Interviewer: The target is a CBS domain protein from Alteromonadaceae: MQQLNVRHYMRAQFLSFTEEQSINEASELLTNSHQLGAPVVDAKGALIGWLSELDCVTQMLQAGYYCDQSALVKDIMRSEVLSVGPDENVLDLAKTMTDNKPKSYPVLENGKLIGLIERKAVLAALHQQQQQCFSVQ

The starting binder is a nanobody: EVQLVESGGGLVQPGGSLTLSCAASGFTFSDYFMAWYRQAPGKKRELVAGVFRKGFANYMDSVKGRFTISRDNAKNSVYLQMNSLRAEDTAVYYCAALDTDVDATMYWGQGTLVTVSS

Predicted structure:
């Protein structure tokens, strides 16, 4: 039976950053990956932060004013990151997302970063549920 | 509710200094990008300086070297130290906050007037 949980709809392969990458590099990678943001990890792969597209846009607009100013992921990233578990219900996450919350969530299992779930994947899960309803009619 | 309250504006002679303060409440201050904007009479509002969560700062070209933006996450406050003030710095200065991790809602203070006049 299809389950409406985060594990089923999350990405297990996703772009992540280290603290020492430049914002210019991160911006290129985010643009090419179509990710709305990415987790920042340490050398052991542990989640230590988050960098969003809007973080990058904000810095790049300001860098255009100042020229030659370079920033690293660690300079810009947020350190307090909202996350979800793989067994959480996608419907509950969807309700949370309608309340001015992040568009992307790292998925942690026992403190380990195992995935990424984006609002697009949540929408796909809701649509698939509706499709199953119409199919059995 | 989100509140941003500016203070520190006033009348100052060219070459003088002022410190602007902005006290924030109603949101998790340490998560937000904070900025100072200004608007001179008849001009569009412009970004003066911005500061990211850990203190990384950017400045518009005309204030670089004269202005310093800083934040104190423990006090939920952002500051603008303005030195070597010029007549063209005369404007209403606005504190602004942006959560760059969600939809881009910009919150604004009421503004504080800075007049640089001989």
């Amino acid at each position: 039976m299809q389950q409406l949980n985060v594990r089923h709809y999350m990405r297990a392969q996703f772009l992540s950053f280290t603290e020492e990458q430049s914002i210019n590099e991160a911006s290129e990678l985010l643009t090419n990956s179509h990710q709305l943001g990415a987790p920042v990890v340490d050398a052991k792969g542990a989640l230590i932060g988050w960098l969003s597209e809007l973080d990058c846009v904000t810095q790049m607009l300001q860098a255009g004013y100042y020229c030659d100013q370079s920033a690293l992921v660690k300079d810009i990233m947020r350190s307090e990151v909202l996350s979800v578990g793989p067994d959480e219900n996608v419907l509950d996450l969807a309700k949370t997302m309608t309340d001015n919350k992040p568009k992307s969530y790292p998925v942690l299992e026992n403190g380990k970063l195992i995935g990424l779930i984006e609002r697009k994947a949540v929408l796909a899960a809701l649509h698939q549920q509706q499709q199953q309803c119409f199919s059995v009619q | 509710e989100v509140q941003l309250v500016e203070s520190g504006g006033g009348l100052v002679q060219p070459g003088g200094s002022l410190t602007l303060s902005c006290a924030a409440s109603g949101f998790t201050f340490s998560d937000y990008f904070m900025a100072w904007y200004r608007q001179a009479p008849g001009k569009k509002r412009e970004l003066v300086a911005g500061v990211f969560r850990k203190g990384f700062a950017n400045y518009m070209d005309s204030v670089k070297g004269r202005f310093t933006i800083s934040r104190d996450n423990a006090k939920n406050s952002v500051y603008l130290q303005m030195n070597s003030l010029r007549a063209e710095d005369t404007a209403v200065y606005y504190c602004a906050a942006l959560d760059t991790d969600v939809d881009a809602t910009m919150y604004w203070g009421q503004g504080t007037l800075v007049t640089v006049s001989s």

How does it sit?

Designer: Every structure and binding effect here is a computed estimate, untested by experiment. Numbering is sequential along each chain, with no antibody scheme.

The binder's CDR2 lays F52 and F56 against target I76, while its R53 forms a salt bridge with target D55. Binder D31 in CDR1 and D99 and D101 in CDR3 pair with target R78. CDR3 also reaches the target loop from N100 to K103.

Interviewer: In the first round, do R53Y and F56K weaken the interaction?

Designer: Yes, it is predicted to weaken. The variant has no reliable pose, so I can only infer why: tyrosine cannot keep the salt bridge to target D55, and lysine replaces a ring resting on target A71 and I76.

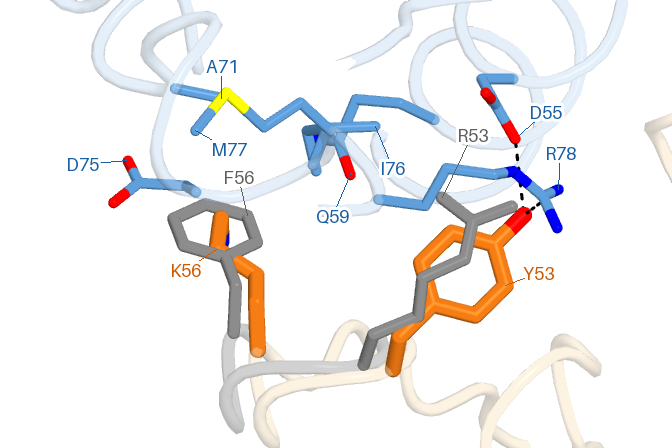
R53Y and F56K near target D55, A71, I76 and R78, with old side chains gray, new ones orange and target residues blue. Each close-up shows one of several predicted models, with close polar atoms joined by dashes; only those that persist from model to model count as bonds in the text.

Interviewer: Does A57Y outperform the current lead, still the starting design?

Designer: No, it is expected to underperform. Binder A57 hydrogen-bonds to target Q69 through its backbone, which tyrosine could also do. With the new pose uncertain, the contacts don't explain the loss.

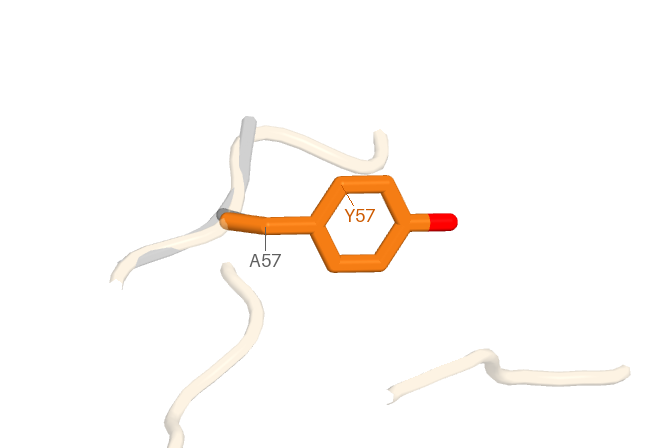
A57Y, with no target residue close enough to draw.

Interviewer: Verdict on F33V, T100H and D103N?

Designer: Detrimental, by prediction, and the pose is unresolved. Valine offers target T58 and Q62 less surface, histidine may fit poorly where threonine hydrogen-bonds to target D55, and asparagine lacks the charge that pairs with target K103. Any of these could matter.

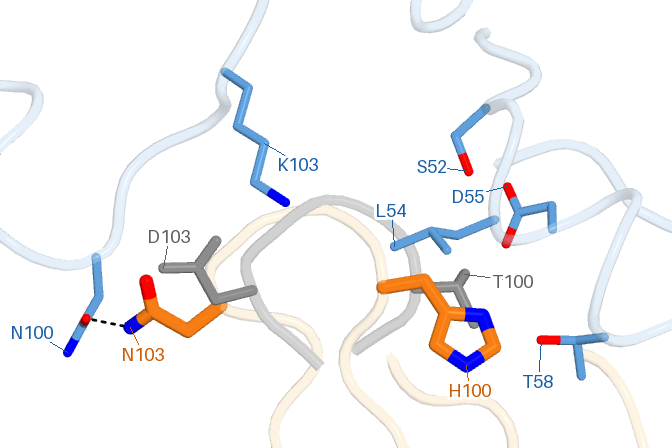
T100H and D103N near target S52, L54, D55 and K103.

Interviewer: Is D101I an upgrade?

Designer: No, it's a predicted sideways move, so the lead stays. Isoleucine gives up the salt bridge to target R78 but still touches that residue and reaches target P102. Nonpolar contact may offset the lost charge pair.

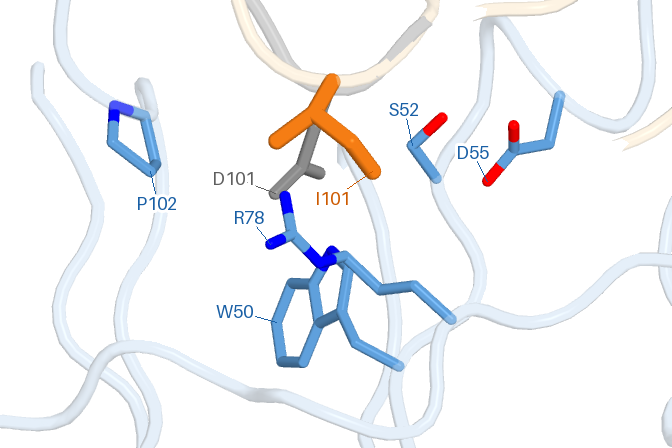
D101I near target W50, R78 and P102.

Interviewer: Where does a variant with G50M, R53A and V102S stand?

Designer: Far behind the lead in predicted binding. No dependable pose emerges, but alanine cannot pair with target D55, and serine offers less nonpolar surface to the target loop around P102. Methionine also adds bulk where glycine just grazes target Q62.

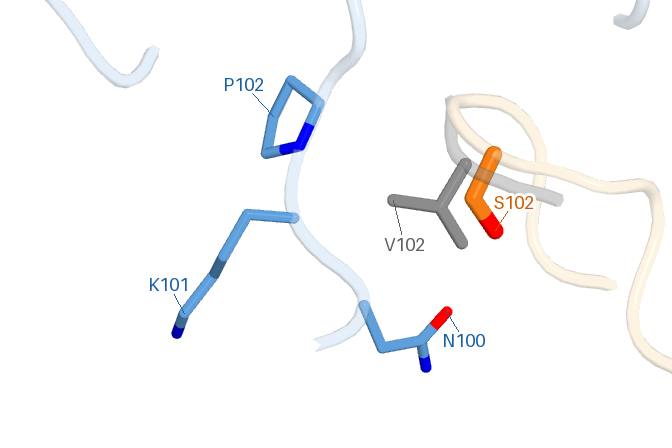
V102S near target N100, K101 and P102, with the variant laid onto the earlier design's pose.

Interviewer: Do F56L and Y59I weaken the interaction?

Designer: Yes, the modelled interaction weakens, with no clear placement. Leucine may cover target A71, D75 and I76 less well than a flat ring. Binder Y59 bonds to target Y66 through its backbone, so that mutation's effect is harder to read.

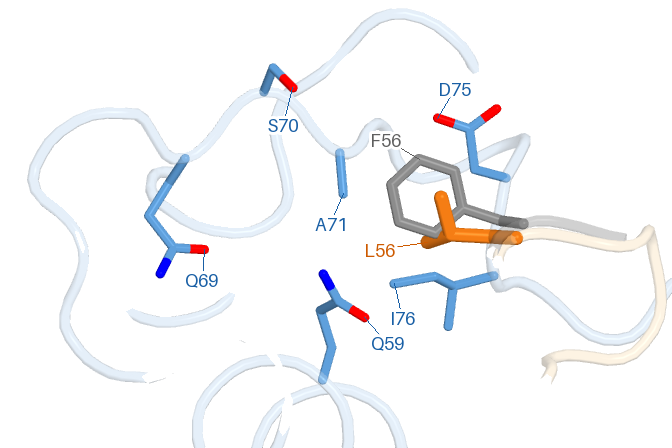
F56L near target Q69, A71, D75 and I76.

Interviewer: Does the combination of N58S, D99Q and T100R outperform the current lead?

Designer: No, it is predicted to underperform badly. In the lead, binder N58 hydrogen-bonds to target Q59, Q62 and Q69, and serine may be too short for that. The other mutations remove a negative charge and add a positive one near target R78. Repulsion is plausible, though there is no trustworthy pose to show it.

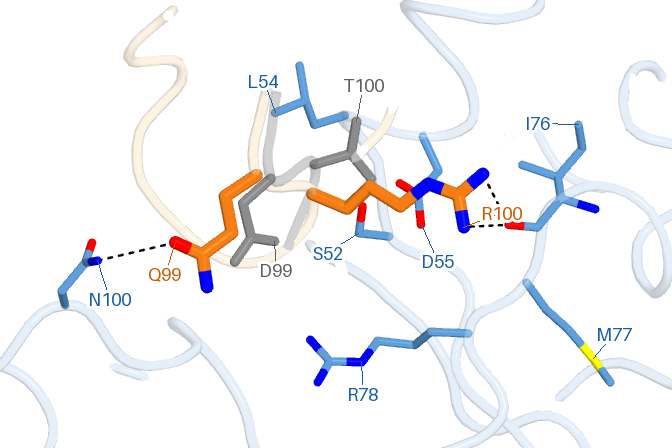
T100R and D99Q near target S52, D55 and R78.

Interviewer: Verdict on F52V, N58Y and T100S?

Designer: Computed to be detrimental. The pose is uncertain, but valine probably loses some of the ring's contact with target T58, Q59 and I76. Tyrosine may disrupt the bonds to the target's glutamines, and serine has less surface for target L54 and D55.

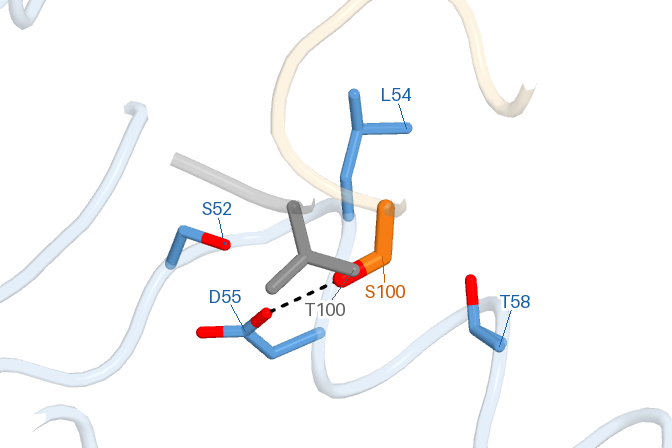
T100S near target S52, L54, D55 and T58.

Interviewer: Are F52H and N58S an upgrade?

Designer: No, they're a large predicted downgrade. Histidine brings polarity beside target I76, and serine again shortens the side chain serving the target's glutamines. Both are suspects, but they change together and the variant has no settled pose.

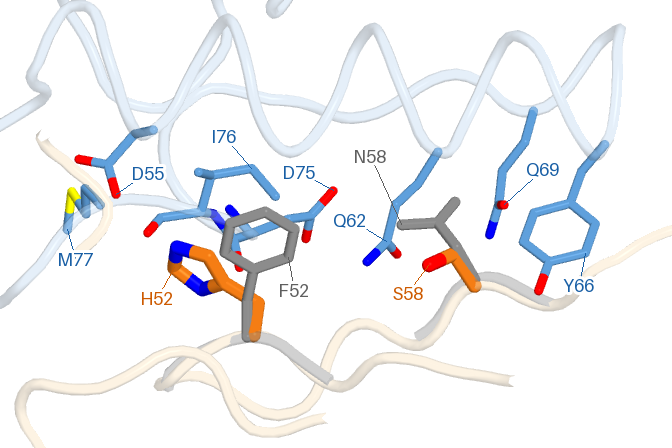
F52H and N58S near target Q62, Q69 and I76, with the variant laid onto the earlier design's pose.

Interviewer: Where does F33M stand against the current lead?

Designer: Level in the predictions, so it isn't kept. Methionine holds on to target Q62 but loses target T58, which binder T100 now touches. That exchange may even out.

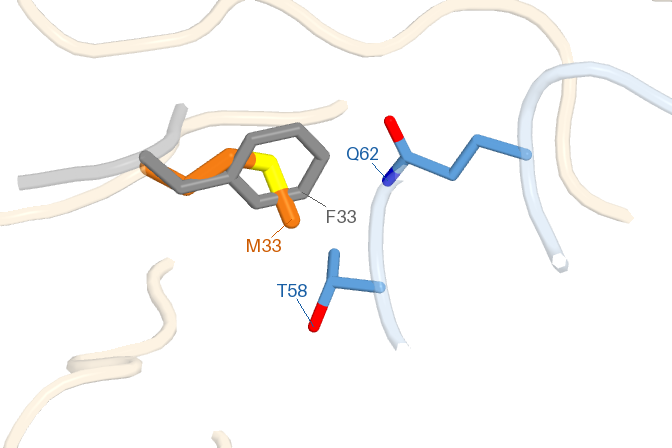
F33M beside target T58 and Q62.

Interviewer: Do D101Y, V102F and A104G weaken the interaction?

Designer: No, the predicted interaction tightens, and all three enter the new lead. Binder Y101 gives up the salt bridge but lies against target W50, R78, L82 and P102, and hydrogen-bonds to the L82 backbone. Binder F102 trades target N100 for L82, while G104, like the alanine, only brushes target L54. Tyrosine's broad ring and polar tip seem well suited to this patch, though the round doesn't isolate it.

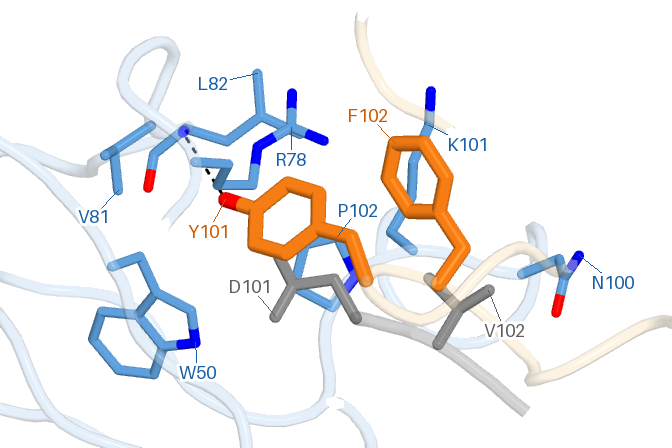
D101Y and V102F near target W50, R78, L82 and P102.

Interviewer: Does F33L outperform that new lead?

Designer: Yes, it is predicted to, and it is carried forward. Leucine keeps target T58 and lets go of Q62, the reverse of methionine, and binder L98 now meets T58 too. A compact nonpolar side chain may let the binder settle more closely against that helix.

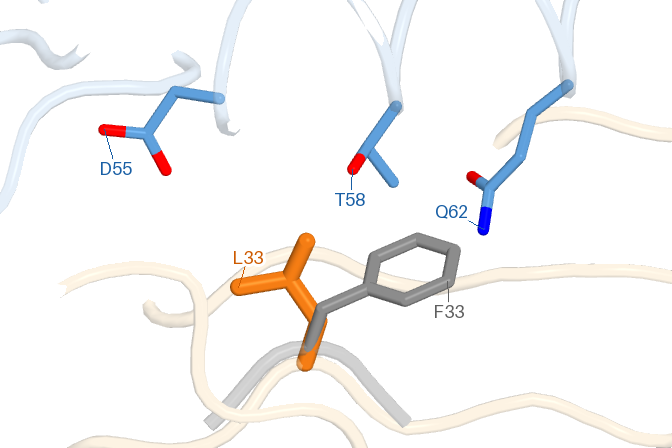
F33L near target D55, T58 and Q62.

Interviewer: Verdict on R53D, N58V and Y101H?

Designer: Strongly detrimental in the predictions, with no credible pose. Aspartate would face a like charge in target D55, valine's side chain cannot hydrogen-bond to target Q59 and Q62, and histidine may fall short of target L82.

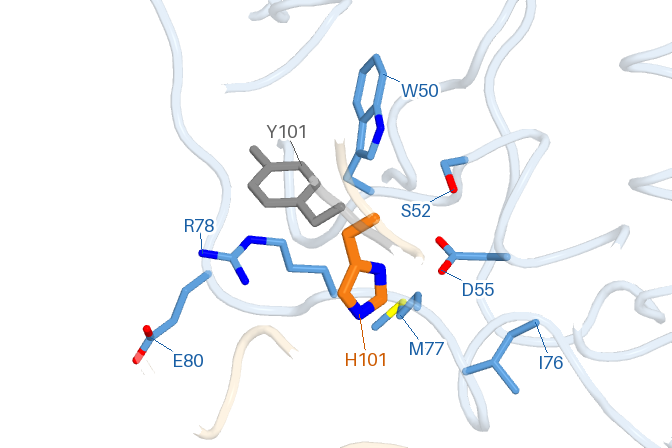
Y101H near target W50, D55 and R78.

Interviewer: Are D31W, F52I and N58I an upgrade?

Designer: No, they're a steep computed downgrade. The placement is unreliable, so I reason from the lead. Tryptophan removes a salt bridge to target R78, while the isoleucines replace the ring against target I76 and the amide bonded to target Q59 and Q62.

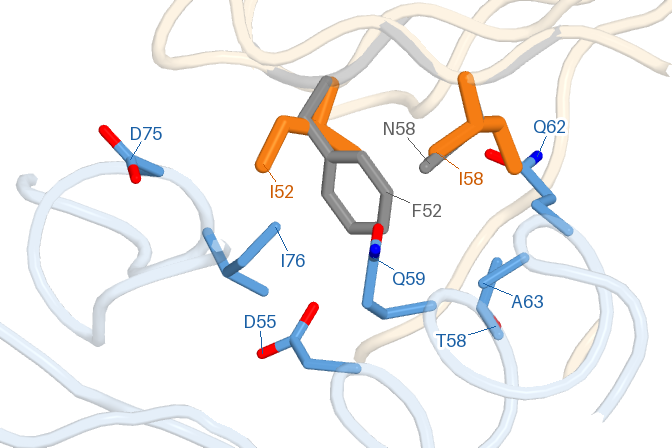
F52I and N58I near target T58, Q59, Q62 and I76, with the variant laid onto the earlier design's pose.

Interviewer: Where does R53Y with Y101D stand?

Designer: Behind the current lead, as modelled. Binder Y53 hydrogen-bonds to target D55 and R78 but loses arginine's salt bridge. Binder D101 pairs with target R78 and makes a backbone bond to K103, yet leaves target W50, L82 and P102. Neighbours shift too: binder T100 gains a bond to target R78 and loses one to S52. The new contacts apparently don't repay those lost.

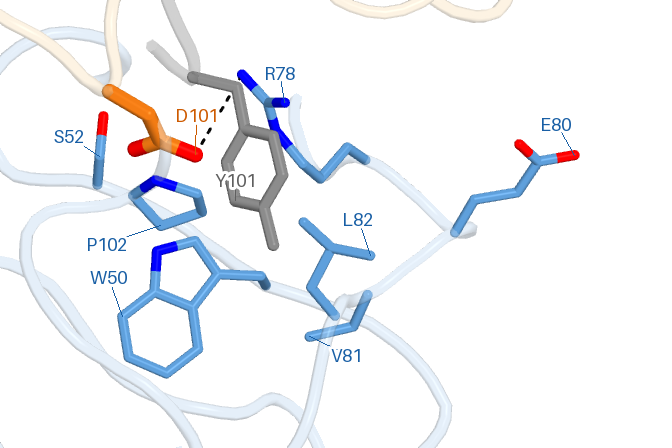
Y101D near target W50, R78, L82 and P102.

Interviewer: Does Y101P weaken the interaction?

Designer: Yes, predicted binding drops sharply. Proline touches only target R78, losing W50, P102 and both the contact and the hydrogen bond with L82. This single mutation supports tyrosine's importance, although proline may also distort the binder's loop.

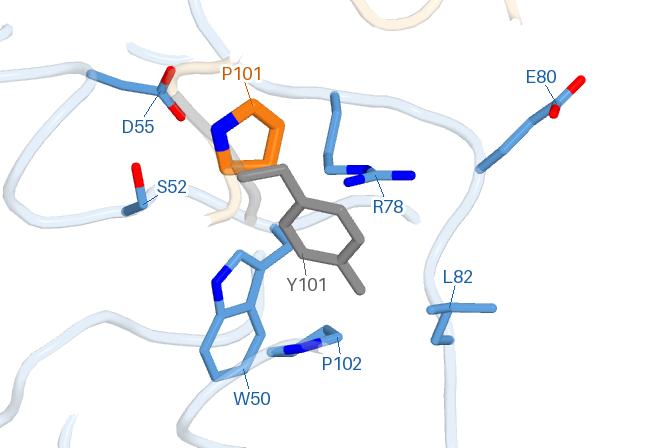
Y101P near target W50, R78, L82 and P102.

Interviewer: Does F56Y with F102V outperform the current lead?

Designer: Yes, it is expected to bind better and becomes the lead. Binder Y56 meets target Q59, A71, D75 and I76, just as phenylalanine does in the previous lead. The restored V102 trades target L82 back for N100. These contacts don't clearly explain the gain, and neither mutation can take sole credit.

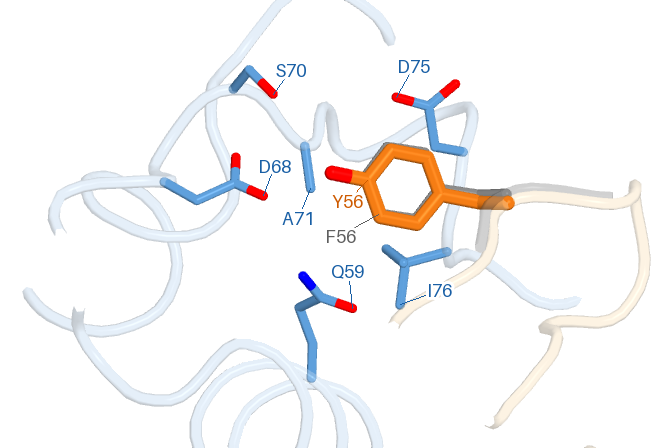
F56Y near target Q59, A71, D75 and I76.

Interviewer: Which design is best overall?

Designer: The one differing from the start by F33L, F56Y, D101Y and A104G. Its interface is modelled with confidence, and it is predicted to bind far better than the start: EVQLVESGGGLVQPGGSLTLSCAASGFTFSDYLMAWYRQAPGKKRELVAGVFRKGYANYMDSVKGRFTISRDNAKNSVYLQMNSLRAEDTAVYYCAALDTYVDGTMYWGQGTLVTVSS

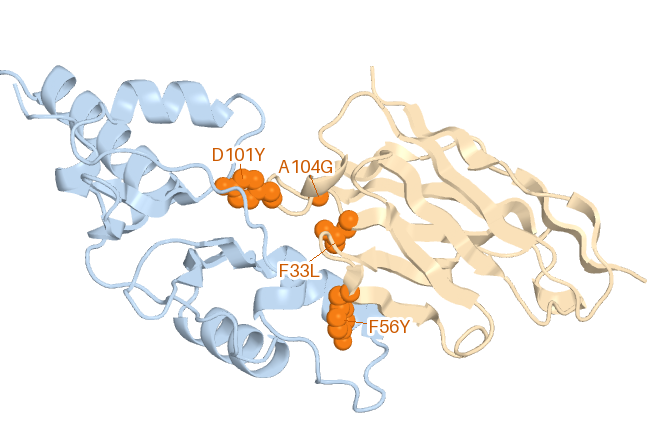
The final complex, with the target pale blue, the binder pale orange and side chains that differ from the start as orange spheres.

Interviewer: What does this target want from a binder?

Designer: The predictions favor tyrosine at binder position 101, spanning target W50, R78, L82 and P102, and leucine at binder position 33, against target T58. Single mutations support both choices.

On the less direct evidence of combined mutations, they favor aromatic rings at binder positions 52 and 56 around target I76, asparagine at 58 for the target's glutamines, and arginine at 53 with threonine at 100 for target D55. Valine suffices at binder position 102, and binder D31 and D103 supply negative charges for target R78 and K103.

The predictions argue against proline at binder position 101, and against combinations that strip the CDR2 rings or replace binder R53, N58 or T100.